The target here is the transcription elongation factor GreA from Staphylococcus, or possibly one domain of it. GreA helps stalled RNA polymerase resume transcription. The chosen site sets a mixed chemical problem: a loop crowded with acidic residues runs straight into a strand surface that is largely greasy. A binder has to offer polar or positive groups to the first and well-shaped hydrophobic ones to the second, all from one small paratope. The binder is a nanobody, a single antibody domain that makes contact mainly through three loops, CDR1, CDR2 and CDR3.

Every structure below is modelled, and every effect is read from a computed score of the modelled interface; nothing has been measured.

Target sequence: MTIIKYNLVKQLHLLKLPGDEEESYQIVGSAEADAFKGKISNESPMAKSLIGKKLEDEVRVPLPNGGEINVKIVNIK
Starting nanobody: QVQLQESGGGLVQAGGSLRLSCAVSGITSGLGRMYWYRQAPGKQRELVAIISILVPNAYADSAKGRFTISRDNTKNTVYLQMDNLKPEDTAVYYCNAHRRGVDYWGQGTQVTVSS

Predicted starting complex, target first:
């Protein structure tokens, strides 16, 4: 069983709920963060919501513009 | 079938502005992560801007401070506002969607910036 940890996962695939849009990210340390390459800081609010979760979990995550949505963890590579 | 159609390109003098549009059809939910690329003559296609649902928008260094990506989910349309245009911005601009492992591309819109 794979649990999301910031230094063990190459790509994390999230399905926005409701709907069928997927976005993929790598959770990295803040010095390695690079939004253009899909690398989000492990200290970001979204990453904090995801660390410790596992495949198929539905997680409420914060949005950049405020508010929250639900995502489903559909792949952890 | 997902289809992308760019518009809004044209000829503009340096220092001017253009707004590109990318109309997306064939989707059953809202827009996901969307991209603008450009390709100048004799160069490789390069990523210019990213709009995402879950993280802030991102820009290439050449675009930061001058270009703004945005979306209108009620029209399933993505925009690229390009201000303070320079001759080096001359390129064909493409929108791109990556959904469920498949890349979708529009046919592109030509932007020409005269000095």
């Amino acid at each position: 069983m794979t649990i999301i940890k910031y230094n063990l996962v190459k790509q994390l695939h999230l399905l926005k709920l409701p709907g069928d849009e997927e976005e993929s990210y790598q959770i990295v340390g803040s010095a390695e963060a690079d939004a253009f390459k899909g690398k989000i800081s492990n200290e970001s609010p979204m990453a904090k919501s995801l660390i410790g979760k596992k495949l198929e979990d539905e997680v409420r995550v914060p949005l950049p513009n405020g508010g929250e949505i639900n995502v489903k963890i559909v792949n952890i590579k | 079938q997902v289809q992308l159609q760019e518009s809004g390109g044209g000829l503009v003098q340096a220092g001017g502005s253009l707004r590109l549009s990318c109309a997306v059809s064939g989707i059953t939910s809202g827009l996901g992560r969307m991209y603008w690329y450009r390709q100048a003559p004799g160069k490789q296609r390069e990523l210019v801007a990213i709009i995402s649902i879950l993280v802030p928008n991102a820009y290439a260094d050449s675009a930061k401070g001058r270009f703004t990506i945005s979306r209108d989910n009620t029209k399933n349309t993505v925009y690229l506002q390009m201000d303070n245009l320079k001759p080096e911005d001359t390129a064909v601009y493409y929108c791109n969607a990556h959904r469920r492992g498949v890349d979708y591309w529009g046919q592109g819109t030509q932007v020409t910036v005269s000095s």

Numbering simply counts along each chain. In the starting model, the binder's R99 and R100 form salt bridges with the target's D20, and S29 hydrogen-bonds to the same residue. R33 lies against E23 and Y25. L54 reaches into a pocket lined by L14, E23, Y25, M46 and V71, while L47, I50, A58 and A60 gather around F36. Each trial changes the incumbent, the best design so far, by one mutation.

Q: H98 sits in CDR3. What does H98E do to the starting design?

A: It is predicted to be tolerated, with no real change, so the start remains the incumbent. Neither the histidine nor the glutamate makes a steady contact with the target, which probably explains why the swap matters so little here.

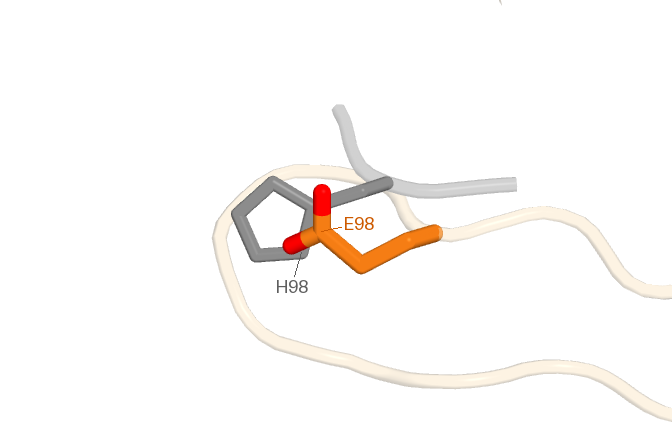
H98E, with the old side chain in gray and the new one in orange; no target residue is close enough to be drawn. Throughout, dashed lines are the polar contacts of just the one model drawn; the description keeps to bonds found in a majority of the models.

Q: What if S52, in CDR2, becomes asparagine (S52N)?

A: This mutation is predicted to be damaging, and it is dropped. S52 only grazes the target's E23 and Y25, but N52 cannot be placed with confidence at all. Asparagine is larger, and a plausible reading is that this snug spot has little room for it.

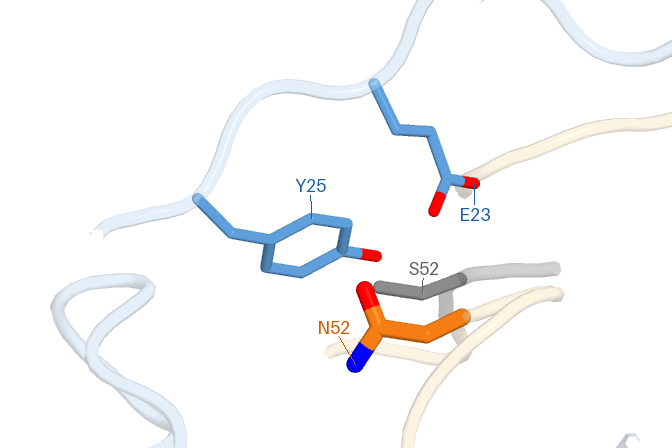
S52N beside the target's E23 and Y25.

Q: R99 is one of the two neighbouring CDR3 arginines. How does R99Q fare?

A: It is predicted to be tolerated, leaving the design about level with the incumbent, which stays. The arginine's salt bridge with D20 disappears, and neutral Q99 finds no steady contact to replace it. The contacts alone would suggest a cost, and they don't explain why none appears.

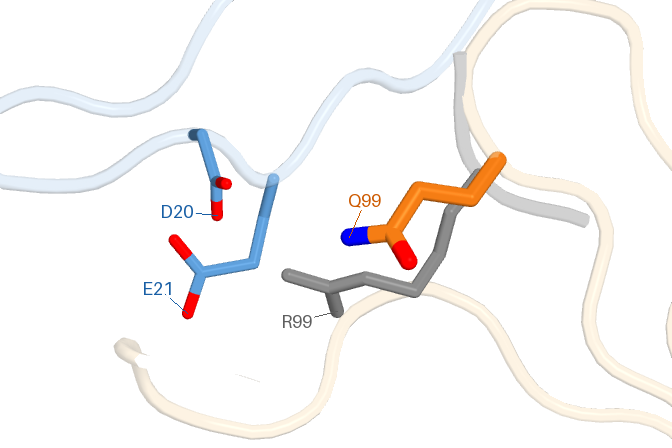
R99Q beside the target's D20 and E21.

Q: In CDR1, what follows from R33Q?

A: The mutation is predicted to be advantageous, and the design carrying it becomes the incumbent. R33 packs on E23 and Y25 and hydrogen-bonds to Y25 and to the backbone of S24. Q33 gives up Y25 but keeps E23 and the S24 backbone, and its own backbone now pairs with that of E22. Nearby, R100 gains a backbone hydrogen bond to E22, while L54 loses its packing on L14. Perhaps a shorter, uncharged polar side chain simply fits better here.

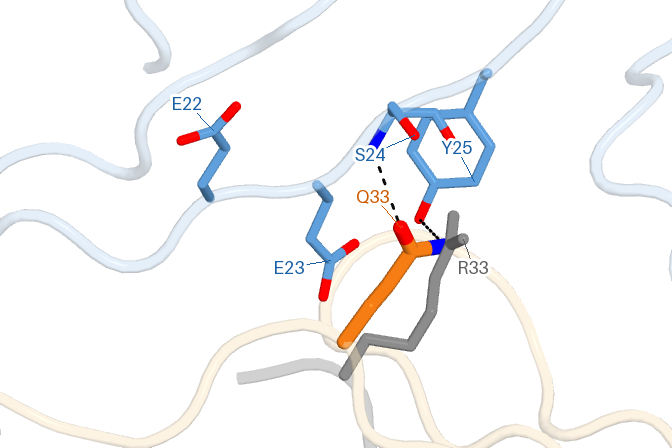
R33Q beside the target's E22, E23, S24 and Y25.

Q: With Q33 in place, what does R100S do in CDR3?

A: It is expected to make a weaker binder, so the incumbent stands. R100 holds E22 through a backbone hydrogen bond, whereas S100 merely brushes that residue. Serine also removes a positive charge from an acidic neighbourhood, which may add to the loss.

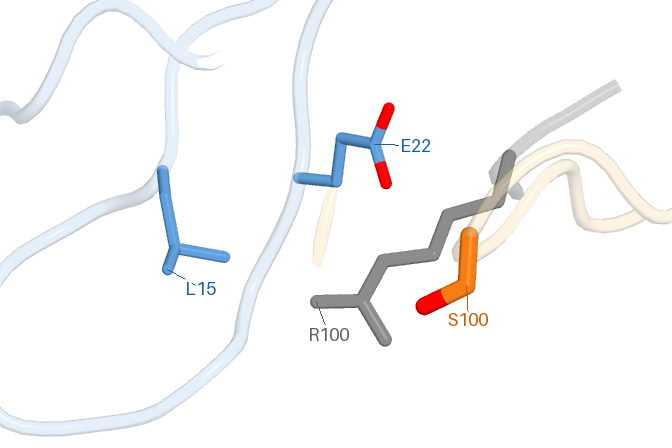
R100S beside the target's L15 and E22.

Q: G30, in CDR1, has no side chain. What if it gains one, as in G30N?

A: The change is predicted to be tolerated, with no clear gain or loss, and G30 is kept. The glycine's backbone hydrogen bond to E21 gives way to light touches on D20 and E21, and S29 loses its bond to the backbone of D20. In return, Q33 packs on Y25 and L54 on L14. These gains and losses may roughly cancel.

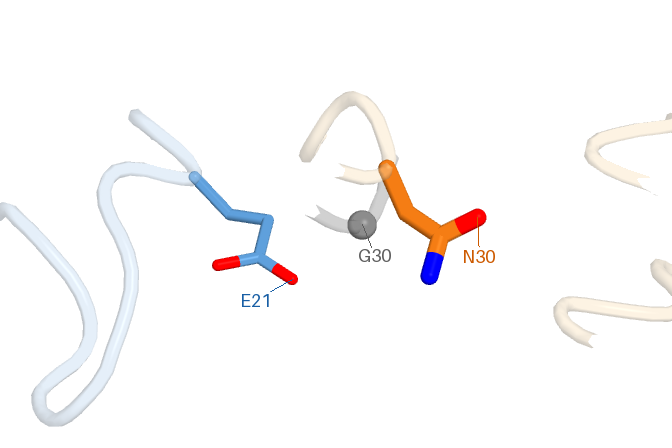
G30N beside the target's E21.

Q: L54 is the CDR2 residue in the greasy pocket. What does the aromatic swap L54F bring?

A: It is predicted to be damaging, and leucine stays. F54 keeps the backbone hydrogen bond to E23 and the packing on E23, Y25, M46, I69 and V71, and even adds L14 and K16. Yet Q33 and R100 both lose their backbone bonds to E22. The bulkier ring may fill the pocket at its neighbours' expense.

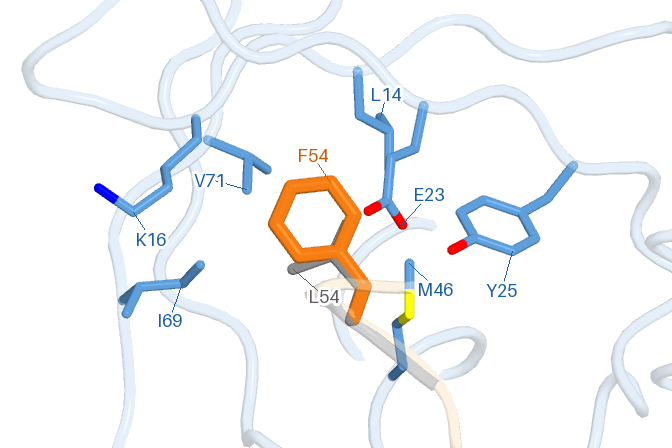
L54F beside the target's L14, K16, E23, Y25, M46, I69 and V71.

Q: I50, in CDR2, faces the target's F36. What does I50M do?

A: It is expected to be a weaker binder, and the incumbent is unchanged. I50 packs firmly on F36; M50 has only loose contact with F36 and A35. S52 picks up a hydrogen bond to Y25, but Q33 loses its backbone pairing with E22. Methionine is longer and floppier than isoleucine, which may make for poorer packing.

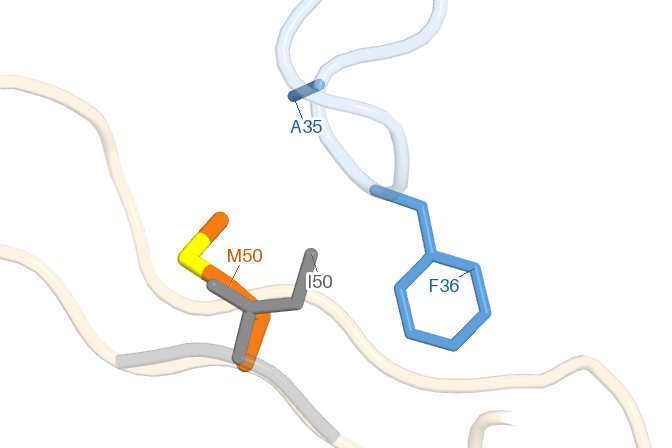
I50M beside the target's A35 and F36.

Q: Back in the pocket, what if the leucine becomes histidine (L54H)?

A: This one is predicted to be severely damaging and is discarded. Leucine's packing on E23, Y25, M46, I69 and V71 has no dependable replacement, because H54 has no reliable modelled position. A polar ring is likely a poor match for a mostly hydrophobic pocket.

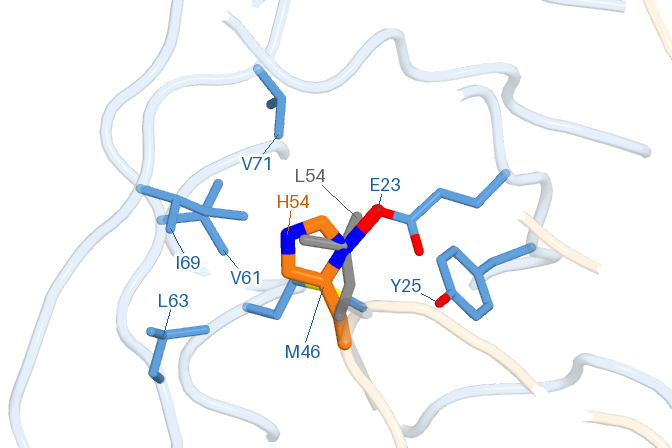
L54H beside the target's E23, Y25, M46, V61, L63, I69 and V71.

Q: Y59 lies at the end of CDR2. What does Y59R do?

A: It is predicted to be strongly damaging, so Y59 stays. Tyrosine and arginine alike only skim F36, so the direct contacts don't account for the drop. Elsewhere, L47 loses F36, and L54 loses both V71 and its backbone bond to E23; new contacts from Q33, I50 and V55 evidently don't compensate. Trading an aromatic group for a charged one beside F36 may unsettle this region.

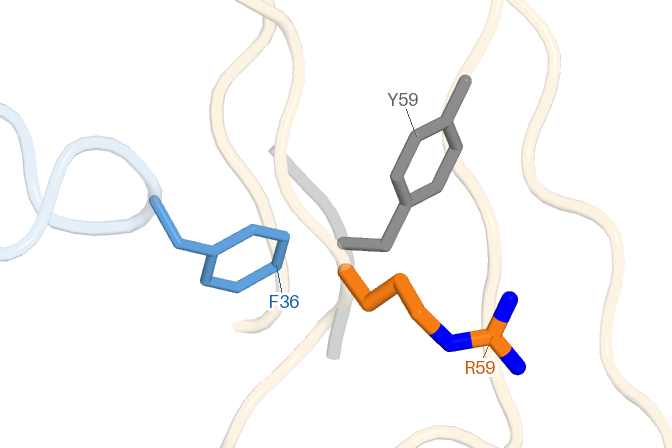
Y59R beside the target's F36.

Q: Position 99 in CDR3 comes up again, this time as R99H. How does it do?

A: The mutation is predicted to be damaging, and the incumbent holds. The salt bridge with D20 is replaced by glancing contact with D20 and E22, and G30 loses its backbone bond to E21. Histidine is shorter and usually carries less positive charge, so it probably answers the acidic loop less well. Glutamine was tolerated here, but in the starting design, so the two results are not directly comparable.

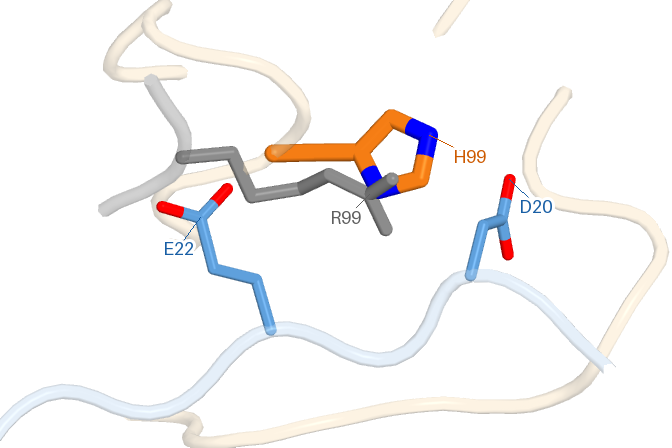
R99H beside the target's D20 and E22.

Q: And a large aromatic at position 50, I50Y?

A: It is predicted to be severely damaging, and isoleucine is retained. Locally the contacts look richer: Y50 packs on A35 and F36 and hydrogen-bonds to Y25. But S29 loses the backbone of D20, Q33 loses its pairing with E22, and A58 loses A35. As with methionine, a side chain longer than isoleucine may not suit this spot.

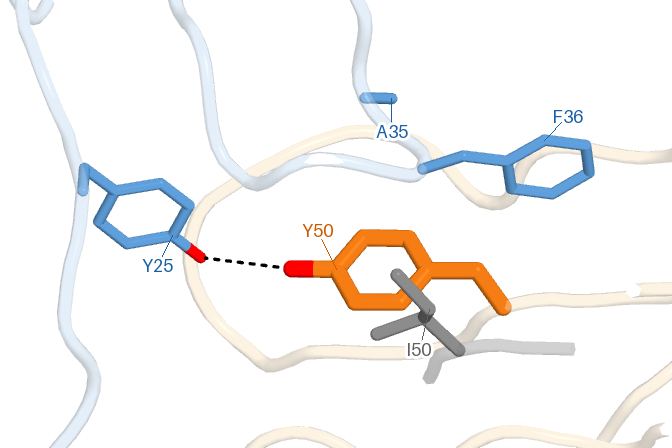
I50Y beside the target's Y25, A35 and F36.

Q: What if L54 takes a negative charge, as L54E?

A: The prediction is again severe damage, and the mutation is rejected. The leucine's pocket contacts are not reliably replaced, as E54 has no confident placement. Burying a charge among hydrophobic residues is usually costly, and E23 close by is negative too.

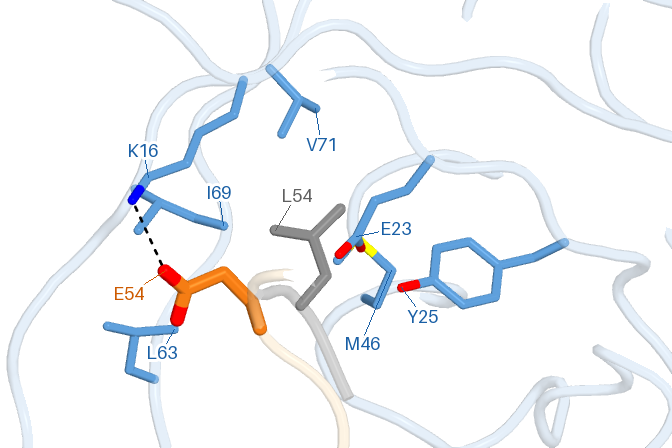
L54E beside the target's K16, E23, Y25, M46, L63, I69 and V71.

Q: S29, in CDR1, is small and polar. What does S29F do?

A: It is predicted to be advantageous, and the incumbent now carries F29 as well as Q33. Serine's hydrogen bonds to D20 and its backbone are lost, and F29 instead packs on G19 and D20. L54 regains L14 and Q33 gains a backbone bond to E23, though G30 loses its own to E21. The larger aromatic surface may be what helps.

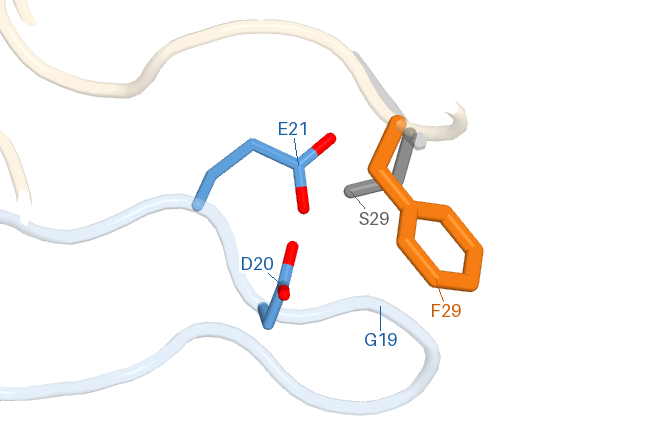
S29F beside the target's G19, D20 and E21.

Q: V55, in CDR2, is next. What does the near-equal-sized V55T do?

A: It is expected to be a stronger binder, and it joins the incumbent. V55 packs on Y25 and M46; T55 lets go of M46 but keeps Y25 and adds a hydrogen bond to it. Q33 also bonds to Y25, and R99 packs on E22. Against that, F29 loses its packing on G19 and D20, and R100 its salt bridge with D20. A polar group beside the tyrosine is the likeliest benefit.

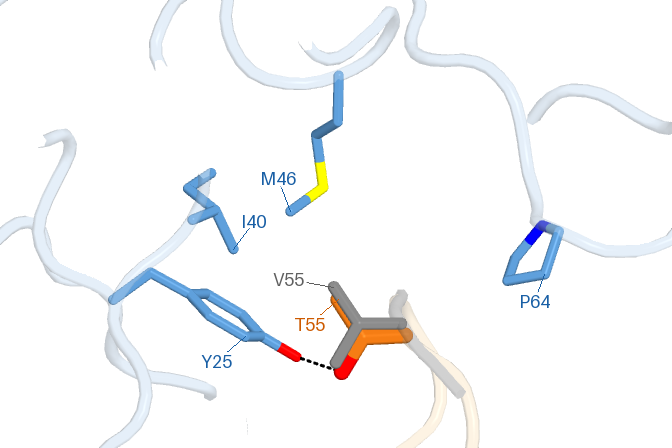
V55T beside the target's Y25, I40, M46 and P64.

Q: Does L54F behave differently in this updated design?

A: It is predicted to be severely damaging, a larger drop than before, and L54 remains. F54 retains all the leucine's contacts and adds I69, but Q33 loses its hydrogen bond to Y25 and R99 its salt bridge with E22. Once more, extra bulk in the pocket may be disturbing the polar contacts around it.

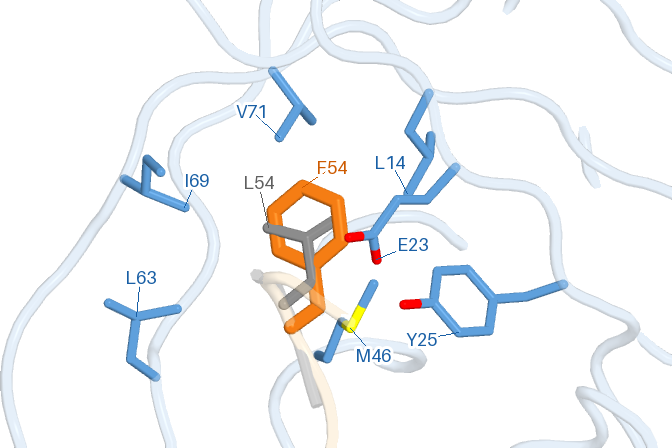
L54F beside the target's L14, E23, Y25, M46, L63, I69 and V71.

Q: H98E can be retried here too. What happens?

A: Now it is predicted to be severely damaging, and H98 is kept. Position 98 still has no steady contact of its own. R100 gains a salt bridge with E22, but R99 loses the one with D20, Q33 loses the backbone of S24, and A58 loses A35. A new negative charge near the arginines may upset their pairing with the acidic loop, though the contacts don't settle why the starting design tolerated it.

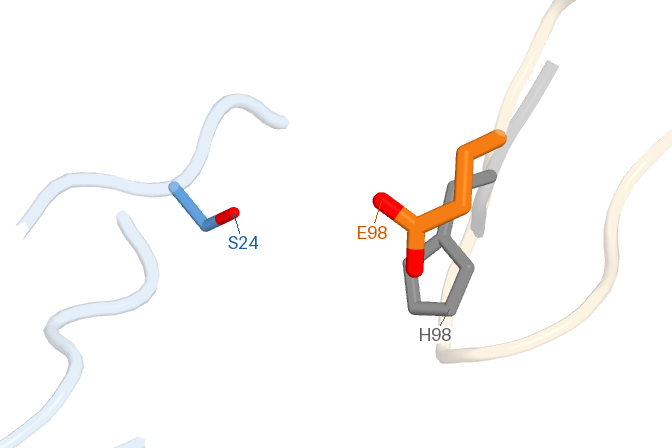
H98E beside the target's S24.

Q: What if Q33 becomes lysine (Q33K)?

A: It is predicted to be severely damaging, and the incumbent keeps its glutamine. K33 still packs on E23 but loses the hydrogen bonds to Y25 and the backbone of S24. I53 lets go of E21 and E23, and new bonds from S52 don't make up for it. As with the original arginine, a long charged side chain appears to suit this position less well than glutamine.

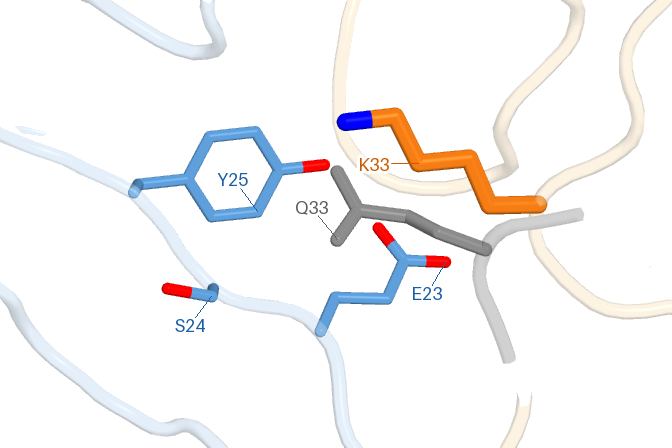
Q33K beside the target's E23, S24 and Y25.

The best design overall is therefore the start plus R33Q+S29F+V55T, predicted to be a far stronger binder than the original.

Final nanobody: QVQLQESGGGLVQAGGSLRLSCAVSGITFGLGQMYWYRQAPGKQRELVAIISILTPNAYADSAKGRFTISRDNTKNTVYLQMDNLKPEDTAVYYCNAHRRGVDYWGQGTQVTVSS

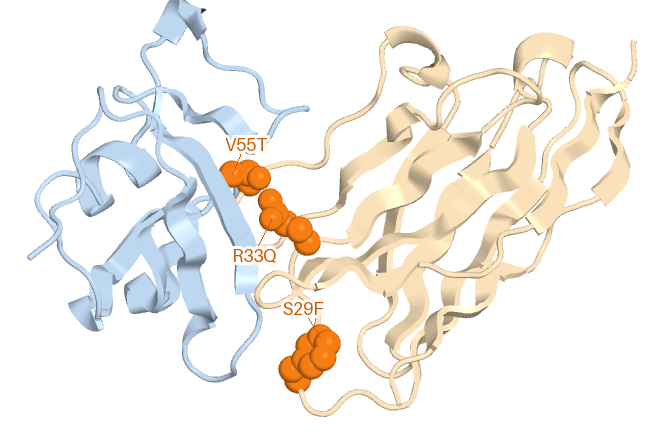
The whole final complex, with the target in pale blue, the binder in pale orange, and the changed side chains at 29, 33 and 55 as orange spheres.

What does this target want from a binder? The predictions favor a leucine at 54, filling the pocket between L14, Y25, M46 and V71: phenylalanine is too much, and histidine or glutamate far worse. They favor isoleucine at 50 against F36, over methionine or tyrosine, and leave Y59 and S52 alone. At 33, beside E23, S24 and Y25, a neutral, hydrogen-bonding glutamine beats both arginine and lysine, so acidic surroundings don't automatically call for a positive charge.

Positive charge does seem useful in CDR3, where R99 and R100 meet D20 and E22. Serine at 100 and histidine at 99 are both predicted to cost binding, although glutamine at 99 was tolerated in the starting design. Adding a negative charge at 98 is risky, depending on the background. Threonine at 55 suits Y25 better than valine does. Phenylalanine at 29 is favored over serine, but its packing is absent from the final model, so the reason for its benefit remains uncertain. Above all, a mutation that adds contacts at its own position can still lose overall if it loosens its neighbours.